Mutating an antibody Fv against a Bacillus DUF3903 protein

The target is a DUF3903 domain-containing protein from Bacillus: MIHRYEIEFSIMYGGKVTNLQSTIIPASSLEEANEKLQSEVKRRLGTCRVKIDTASLCSSEDGRYIIEPK

The starting Fv, with its heavy (H:) and light (L:) chains each numbered sequentially, is: VH: EVQLVESGGGLVQPGGSLRLSCAASGFIVAFNIMHWVRQAPGKGLEWVASINLLVDSTYYADSVKGRFTISADTSKNTAYLQMNSLRAEDTAVYYCARFGSPTSGKTKTYWGQGTLVTVSS VL: DIQMTQSPSSLSASVGDRVTITCRASQSIYSYLAWYQQKPGKAPKLLIYSASKLQSGVPSRFSGSRSGTDFTLTISSLQPEDFATYYCQQSLSSLRTFGQGTKVEIK

Structure prediction before any mutation:
Amino acid sequence: MIHRYEIEFSIMYGGKVTNLQSTIIPASSLEEANEKLQSEVKRRLGTCRVKIDTASLCSSEDGRYIIEPK
Amino acid sequence: EVQLVESGGGLVQPGGSLRLSCAASGFIVAFNIMHWVRQAPGKGLEWVASINLLVDSTYYADSVKGRFTISADTSKNTAYLQMNSLRAEDTAVYYCARFGSPTSGKTKTYWGQGTLVTVSS
Amino acid sequence: DIQMTQSPSSLSASVGDRVTITCRASQSIYSYLAWYQQKPGKAPKLLIYSASKLQSGVPSRFSGSRSGTDFTLTISSLQPEDFATYYCQQSLSSLRTFGQGTKVEIK
């Protein structure tokens, strides 16, 4: 089943950190959504570090799932 | 500092076309959902379109489907709104925006200054 | 499509008054509702996110609440600088629908 995941993140590259950004990724799991995000950032920017601030399921209830930043 | 700068507005005849640009700085367009919102003179805000390049998704208001196309150029960090078959009711100030998280106060919302599109004989 | 019905269309109030503006969603949007303030010639400013959470830098006289699909923006003691038009926006879907707006005039 495909759900909509909201991920807040920043990108660390070249000694700089981007402003906090937010996007929505359709995926079957939070892990898949994170993998899609990491893959797209690497594809567009090359080697860099994505710092996840929060990740949550958009559509079911007012509740949220929070994943720990790596 | 985050900035969004719209350009490309002007006067156009009904049936004509215009392309609006939204140049972004301070964040990466390819990793954000970009939006166009318009406001007719003396009227309320109307959401027009959005693009999420990460997952190749676009969405349109029913009032513009088939006539408007949202796109983005990652090399220029710029979003676009191509407006075709323009009508008088498309007359508005067009804003681009990046909305913050609907559940967190950490990711901020930014709007451009707007660009005026006038569709008139 | 999620429709947002906002009321009233306009109101007049005095400095110090409590002002209440309501917005109803055509279907459940949970707490995915934002309130914006717009002054003439300016882009909108976010006041409230997640139905009831105050954005940083916004005066504490602004508050939001939810009851089912009904949402309320309250200004506890209206100030002269609160003359503006207020919009609700649903933030559940990729289509970020706005209410039609409420113009607040200071007597």

Every structure and binding outcome here is computed, and none has been measured.

Round 1 tries H:F31→R + H:R98→Q. In this variant, predicted recognition of the target is far poorer, so the starting design remains the incumbent. There, H:F31 nestles among target F9, I11, V41, R44 and L45, and H:R98 hydrogen-bonds to the backbone of target L20. The variant cannot be placed reliably. Arginine plausibly suits a greasy patch beside another arginine poorly, but either mutation could be responsible.

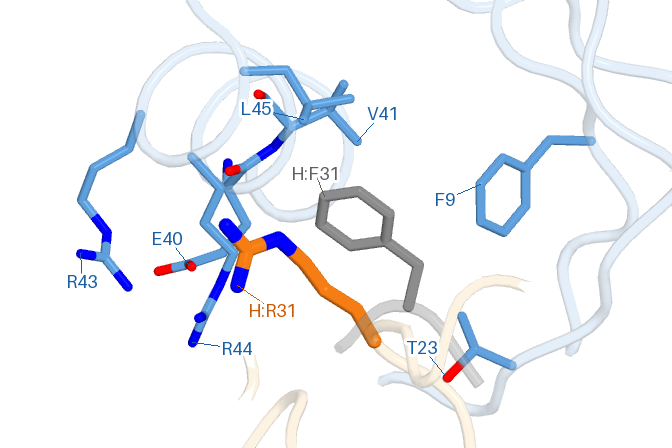
H:F31→R overlaid on the earlier pose, with the old side chain gray, the new one orange, and target residues including F9, V41, R44 and L45 blue. Each close-up shows one of several predicted models, with close polar atoms joined by dashes; the text follows the consensus of the predictions, so the two can differ.

Round 2 tries L:S31→N. The prediction here is simple: it binds about the same. Neither serine nor asparagine keeps up any contact with the target, which probably explains why this polar swap matters so little. The incumbent stays.

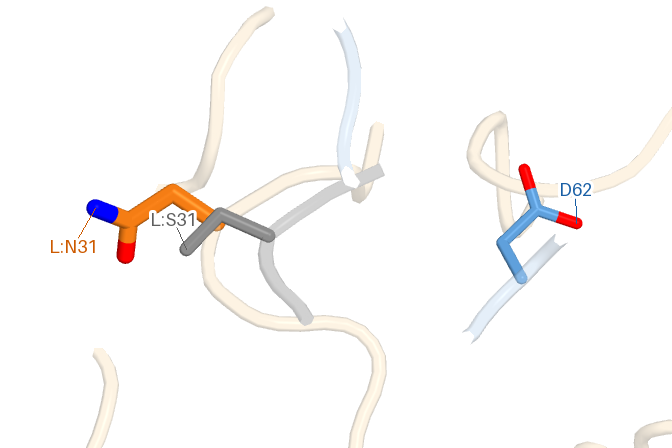
L:S31→N, shown with target D62.

In round 3, L:Y32→F + L:L92→N has essentially no effect on predicted binding and is not kept. Without its hydroxyl, the ring at L:32 moves from target C58 to G63 and R64. Position L:92 only grazes the target before and after, while L:Y30 gains contacts with target E61 and D62. The light chain seems to trade one comparable arrangement for another.

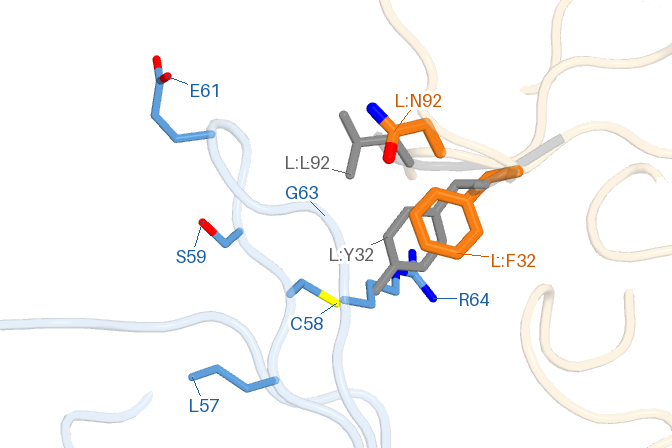
L:Y32→F + L:L92→N, with target C58, S59, G63 and R64.

Round 4 tries L:L92→F, and the expectation is that it leaves binding about unchanged. Leucine merely brushes target S59, and the larger ring finds no lasting partner, so there seems little to lose or gain here. H:P102 also slips off target E6. The incumbent stays.

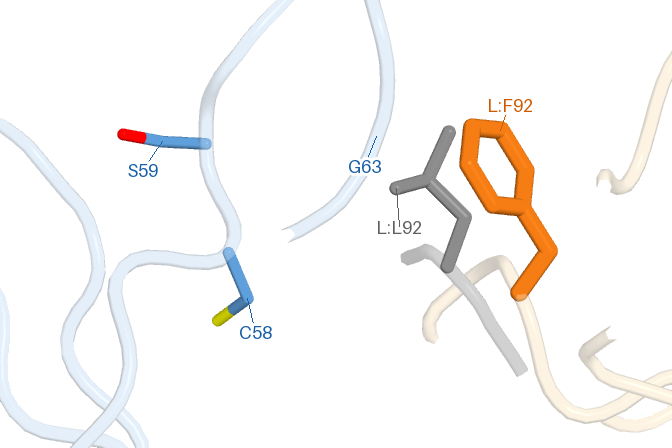
L:L92→F, with target C58, S59 and G63.

Round 5 tries H:G26→R + H:R98→S. Next to the incumbent, this variant is predicted to bind worse, and it is dropped. Arginine at H:26 only skims target N19, as glycine does. The short serine at H:98 loses the hydrogen bond to the target L20 backbone, and H:N52 and H:V55 let go of target T23 and I25. These losses may explain the decline, though neither mutation is tested alone.

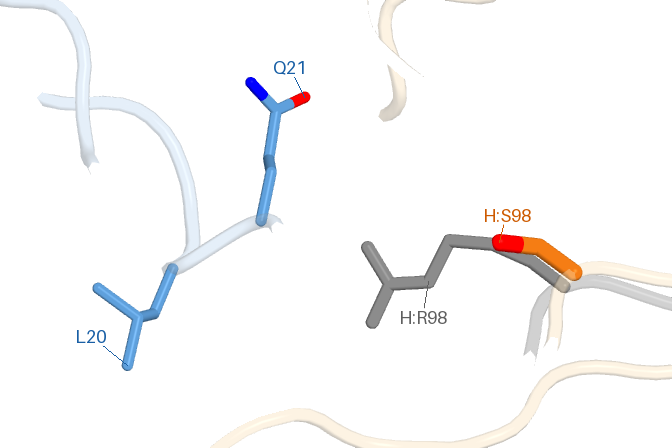
H:R98→S, with target L20 and Q21.

Carrying H:F31→P + H:T107→H, the modelled complex of round 6 appears far less stable than the incumbent, which stays. No dependable binding geometry emerges. Proline removes the ring from the hydrophobic patch and constrains the loop, while histidine replaces a compact threonine that hydrogen-bonds to target E8 and lies against L20, Q21 and S22. Either change could disrupt the fit.

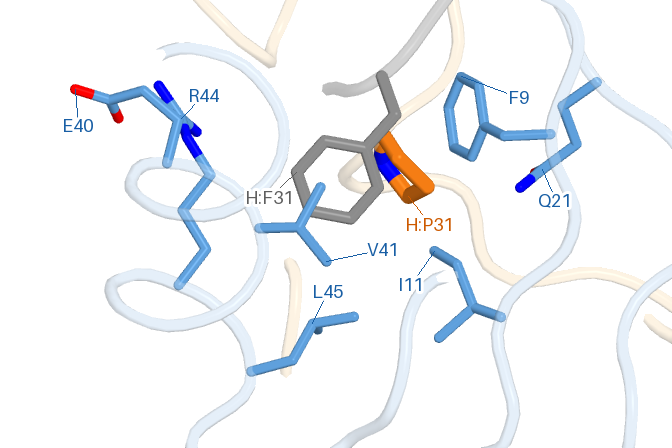
H:F31→P, with target F9, I11, V41, R44 and L45.

Round 7 tries H:V55→I + H:R98→N. Predicted recognition is poorer, and the pair is dropped. Valine touches target I25 and P26, whereas isoleucine, although larger, keeps only P26. Asparagine at H:98 loses the bond to target L20, and H:T107 parts from target E8, Q21 and S22. One possibility is that the arginine helps position the CDR-H3 loop.

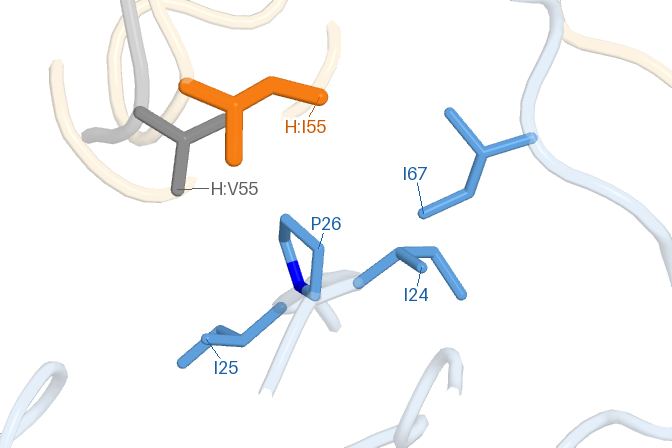
H:V55→I, with target I24, I25 and P26.

In round 8, H:F31→W + L:Y32→F weakens predicted binding and is set aside. Tryptophan stays in the hydrophobic patch but exchanges target R44 for Q21, while L:F32 loses target C58. H:A30 also leaves target R44, and H:R98 and H:T107 leave target L20. The bulkier ring may displace its neighbours. That L:Y32→F is tolerated in round 3 supports this reading without proving it.

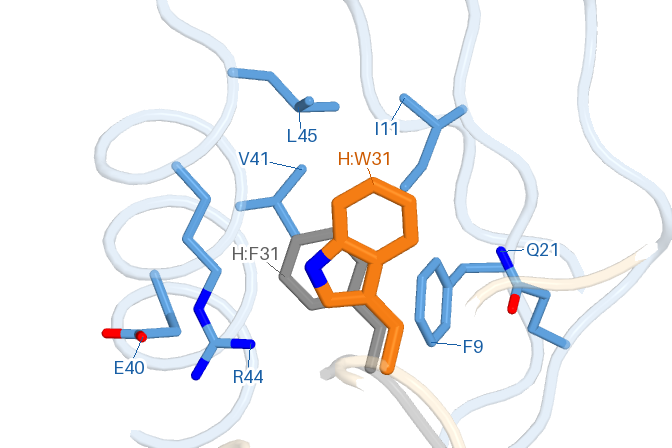
H:F31→W, with target F9, I11, Q21, V41 and L45.

Round 9 tries H:L54→R + H:T107→K, and the expectation is that it greatly weakens binding. In the incumbent, which stays, H:L54 rests against target E40 and H:T107 hydrogen-bonds to target E8. Positive charges beside those glutamates look attractive on paper, yet the variant finds no convincing placement. Perhaps the long side chains lack room to pair up.

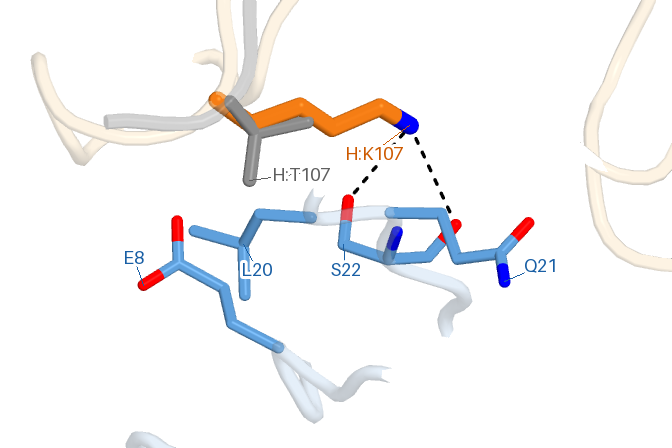
H:T107→K, with target E8, L20, Q21 and S22.

Round 10 tries H:I33→V + H:Y59→N. Compared with the incumbent, it is predicted to bind worse and is dropped. Valine, one carbon smaller, loses isoleucine's hydrophobic contact with target I24. That is the visible loss, since neither residue at H:59 steadily touches the target, but removing the tyrosine could matter indirectly.

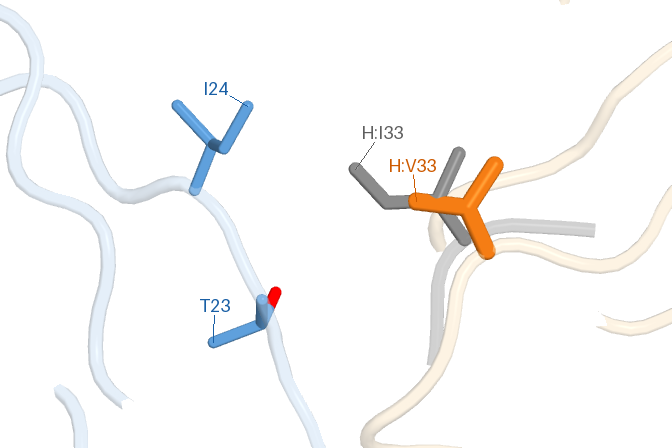
H:I33→V, with target T23 and I24.

Carrying H:L53→T, the modelled complex of round 11 appears more stable, and this variant becomes the incumbent. Leucine hardly reaches target R44, whereas the threonine's backbone hydrogen-bonds to it. A smaller, polar residue plausibly lets the loop settle against this charged helix residue. H:R98 loses its bond to target L20 along the way, so that bond alone is unlikely to explain the earlier setbacks.

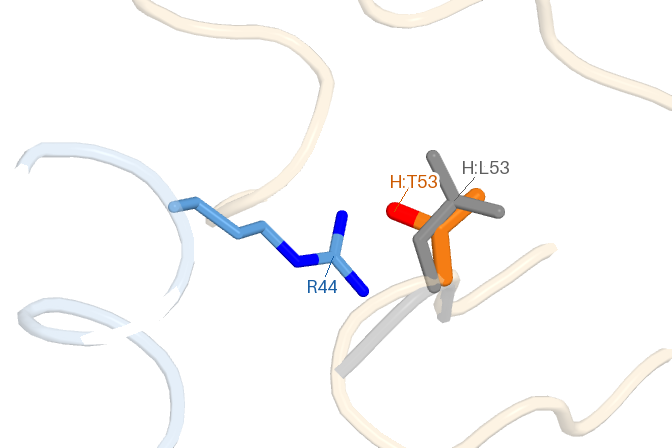
H:L53→T, with target R44.

Round 12 tries H:P102→I + L:S31→N. Predicted recognition is better, and both mutations are carried forward. Proline simply leans on target E6, while isoleucine makes a backbone hydrogen bond to it and touches target C58. The backbone of H:T103 now bonds to that glutamate too, and H:S101 bonds to target E8. Replacing proline frees a backbone NH, a natural partner for a carboxylate. This is the likelier source of the gain, because L:N31 has no lasting contact and changes little alone in round 2.

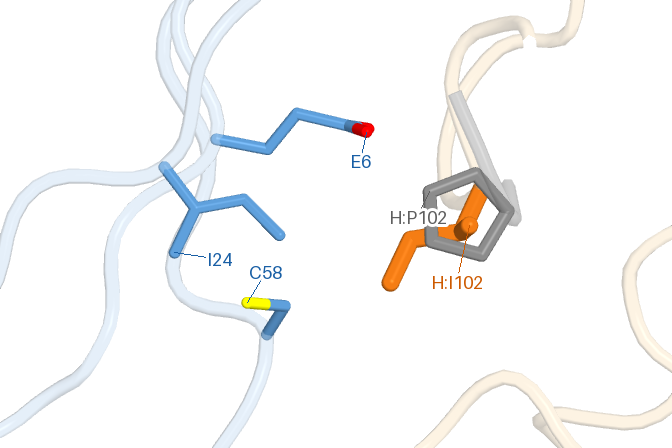
H:P102→I, with target E6, I24 and C58.

In round 13, H:F31→V has little effect on predicted binding, so phenylalanine stays. Valine keeps target F9 and V41 but gives up I11, R44 and L45. Meanwhile H:I28 takes up target I11, and H:R98 engages target L20 and Q21. A smaller hydrophobic residue seems workable here when its neighbours compensate.

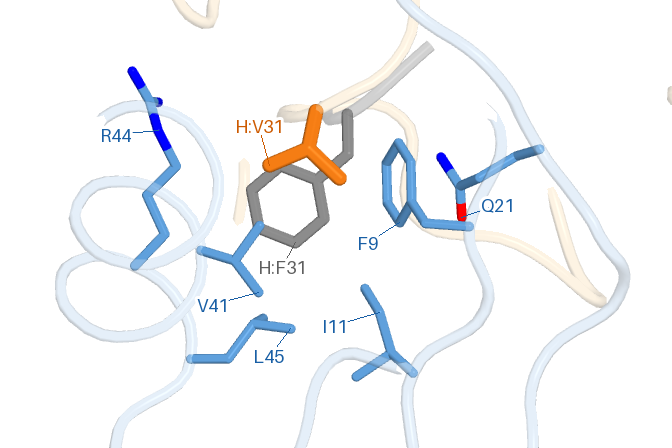
H:F31→V, with target F9, I11, V41, R44 and L45.

Round 14 tries H:T53→Q + L:S93→L, which is expected to leave binding about unchanged and is not kept. In the incumbent, H:T53 hydrogen-bonds to target R44 through both backbone and side chain. Glutamine just rests against that arginine, but H:T74 supplies a hydrogen bond and H:A30 adds contact, possibly making up the difference. Position L:93 goes from grazing target R4 to grazing I66, E68 and P69.

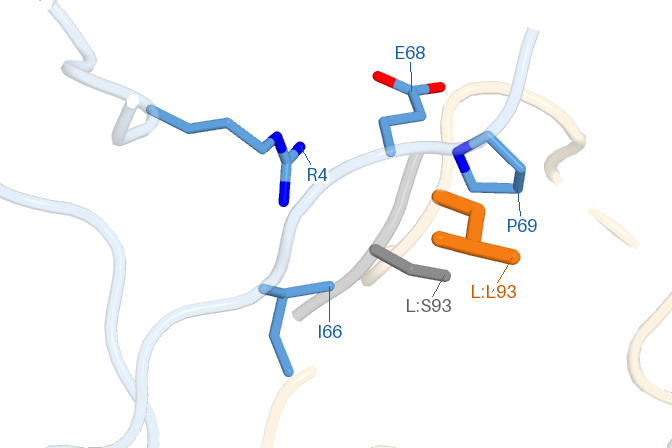
L:S93→L, with target R4, I66, E68 and P69.

Round 15 tries H:T103→V + L:L92→Y. Next to the incumbent, it is predicted to bind better, and it takes over. Valine gives up threonine's side-chain hydrogen bond to target E6, keeps the backbone one, and extends its contact from target S56 to C58. A methyl may suit that cysteine better than a hydroxyl does. Tyrosine at L:92 retains the backbone bond that leucine by now makes to target R4. Farther off, H:G26 bonds to target N19, and H:I28 and H:F31 close onto target Q21. Neither mutation can be credited alone.

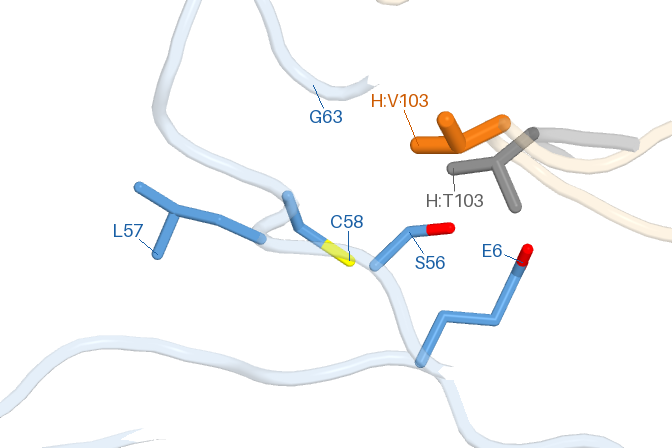
H:T103→V, with target E6, S56 and C58.

Carrying H:N32→G + H:S101→K, the modelled complex of round 16 appears far less stable, and the incumbent stays. Glycine forfeits asparagine's hydrogen bonds to target Q21 and the S22 backbone, and H:I28 and H:F31 also stop pressing on target Q21. Lysine trades serine's bond to target E8 for bonds to T54 and S56, lying along E6 and E8 without a salt bridge. A loosened CDR-H1, a poorly accommodated lysine or both could outweigh the new contacts.

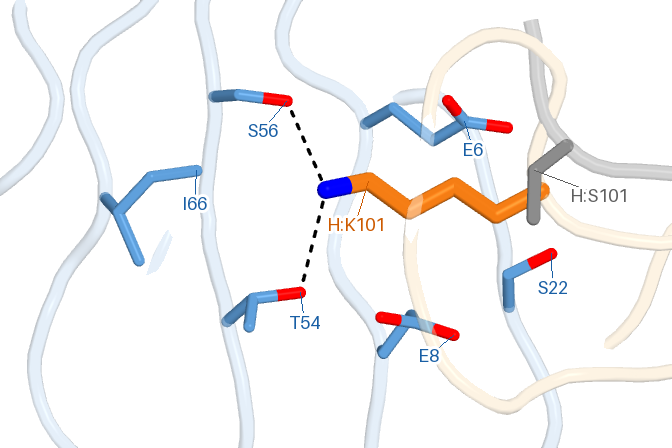
H:S101→K, with target E6, E8, T54 and S56.

Round 17 tries H:G26→S + H:F31→I. Predicted recognition is far poorer, and the pair is dropped. Serine loses glycine's backbone bond to target N19, and isoleucine loses V41 and R44 on the target helix. H:N32 and H:T53 also lose hydrogen bonding, to target S22 and R44 respectively. Since valine is tolerated at H:31, the missing ring is an incomplete explanation. Isoleucine's shape may matter, or the loop may need glycine's backbone freedom.

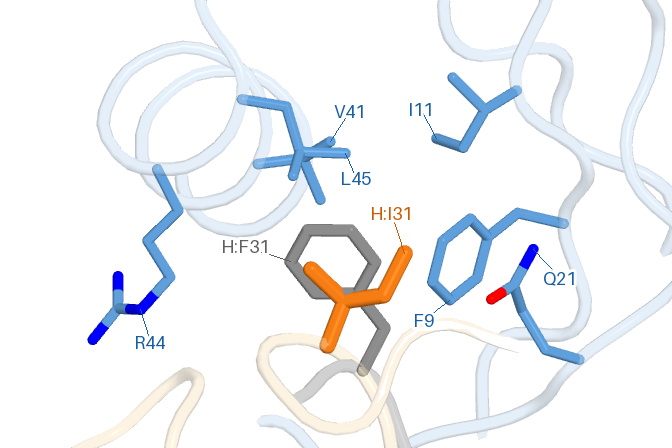
H:F31→I, with target F9, I11, Q21, V41, R44 and L45.

In round 18, H:T53→Q + H:I102→V makes no appreciable difference to predicted binding, and the incumbent stays. Glutamine again gives up threonine's hydrogen bonds and lies against target R44, with H:T74 and H:A30 stepping in. Valine at H:102 preserves the backbone bond to target E6, suggesting that the free NH matters more than exact side-chain size.

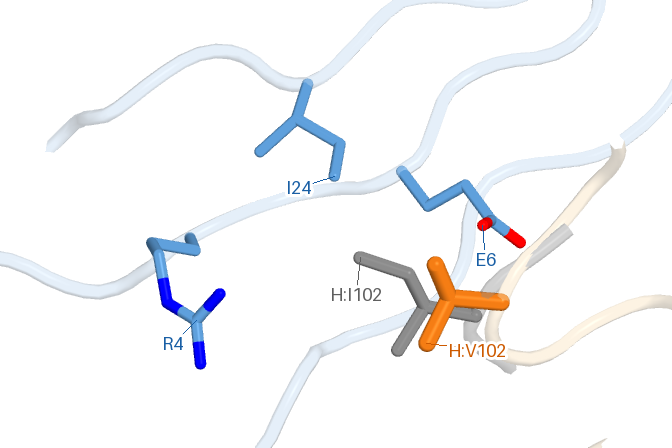
H:I102→V, with target R4, E6 and I24.

The best design overall is the one from round 15, carrying H:L53→T + H:P102→I + H:T103→V + L:S31→N + L:L92→Y. It is predicted to bind far better than the start, with a confidently modelled interface.

Its sequence is: VH: EVQLVESGGGLVQPGGSLRLSCAASGFIVAFNIMHWVRQAPGKGLEWVASINTLVDSTYYADSVKGRFTISADTSKNTAYLQMNSLRAEDTAVYYCARFGSIVSGKTKTYWGQGTLVTVSS VL: DIQMTQSPSSLSASVGDRVTITCRASQSIYNYLAWYQQKPGKAPKLLIYSASKLQSGVPSRFSGSRSGTDFTLTISSLQPEDFATYYCQQSYSSLRTFGQGTKVEIK

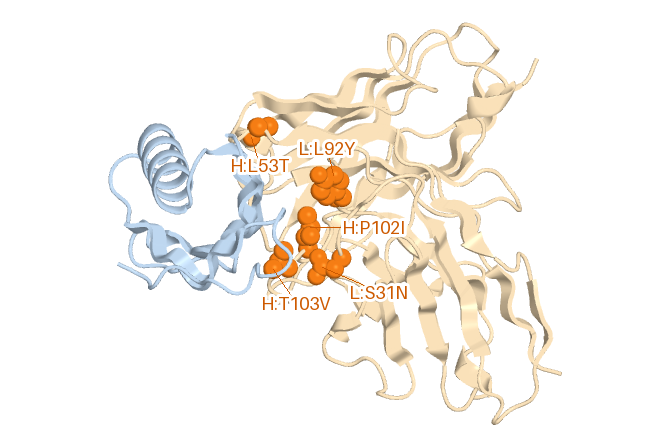
The whole final complex, with the target pale blue, the binder pale orange and side chains that differ from the start as orange spheres.

The predictions favor an interface carried mainly by the heavy chain. At H:31 they favor a hydrophobic residue against target F9 and V41, either phenylalanine or, in the one setting tried, valine. Around it, they support keeping glycine at H:26, asparagines at H:32 and H:52 to hydrogen-bond along the target's Q21 to I24 strand, and aliphatic side chains at H:33, H:54 and H:55. Facing target R44, H:53 does best with a neutral polar residue, threonine or glutamine.

In CDR-H3, the predictions favor isoleucine or valine at H:102 and valine at H:103, with their backbones bonding to target E6. Small hydroxyl residues at H:101, H:104 and H:107 flank them, and H:K106 pairs with target D53. The light chain appears more permissive, though in the best design L:Y32 holds target C58 to S60 and L:R66 pairs with target E61.

The changes to avoid are proline at H:102, arginine, proline, tryptophan or isoleucine at H:31, shorter residues at H:32, H:33 or H:98, and bulky or basic ones at H:54, H:101 or H:107, even with target glutamates nearby. These warnings rest on paired mutations, so each marks a predicted risk whose individual cost is uncertain.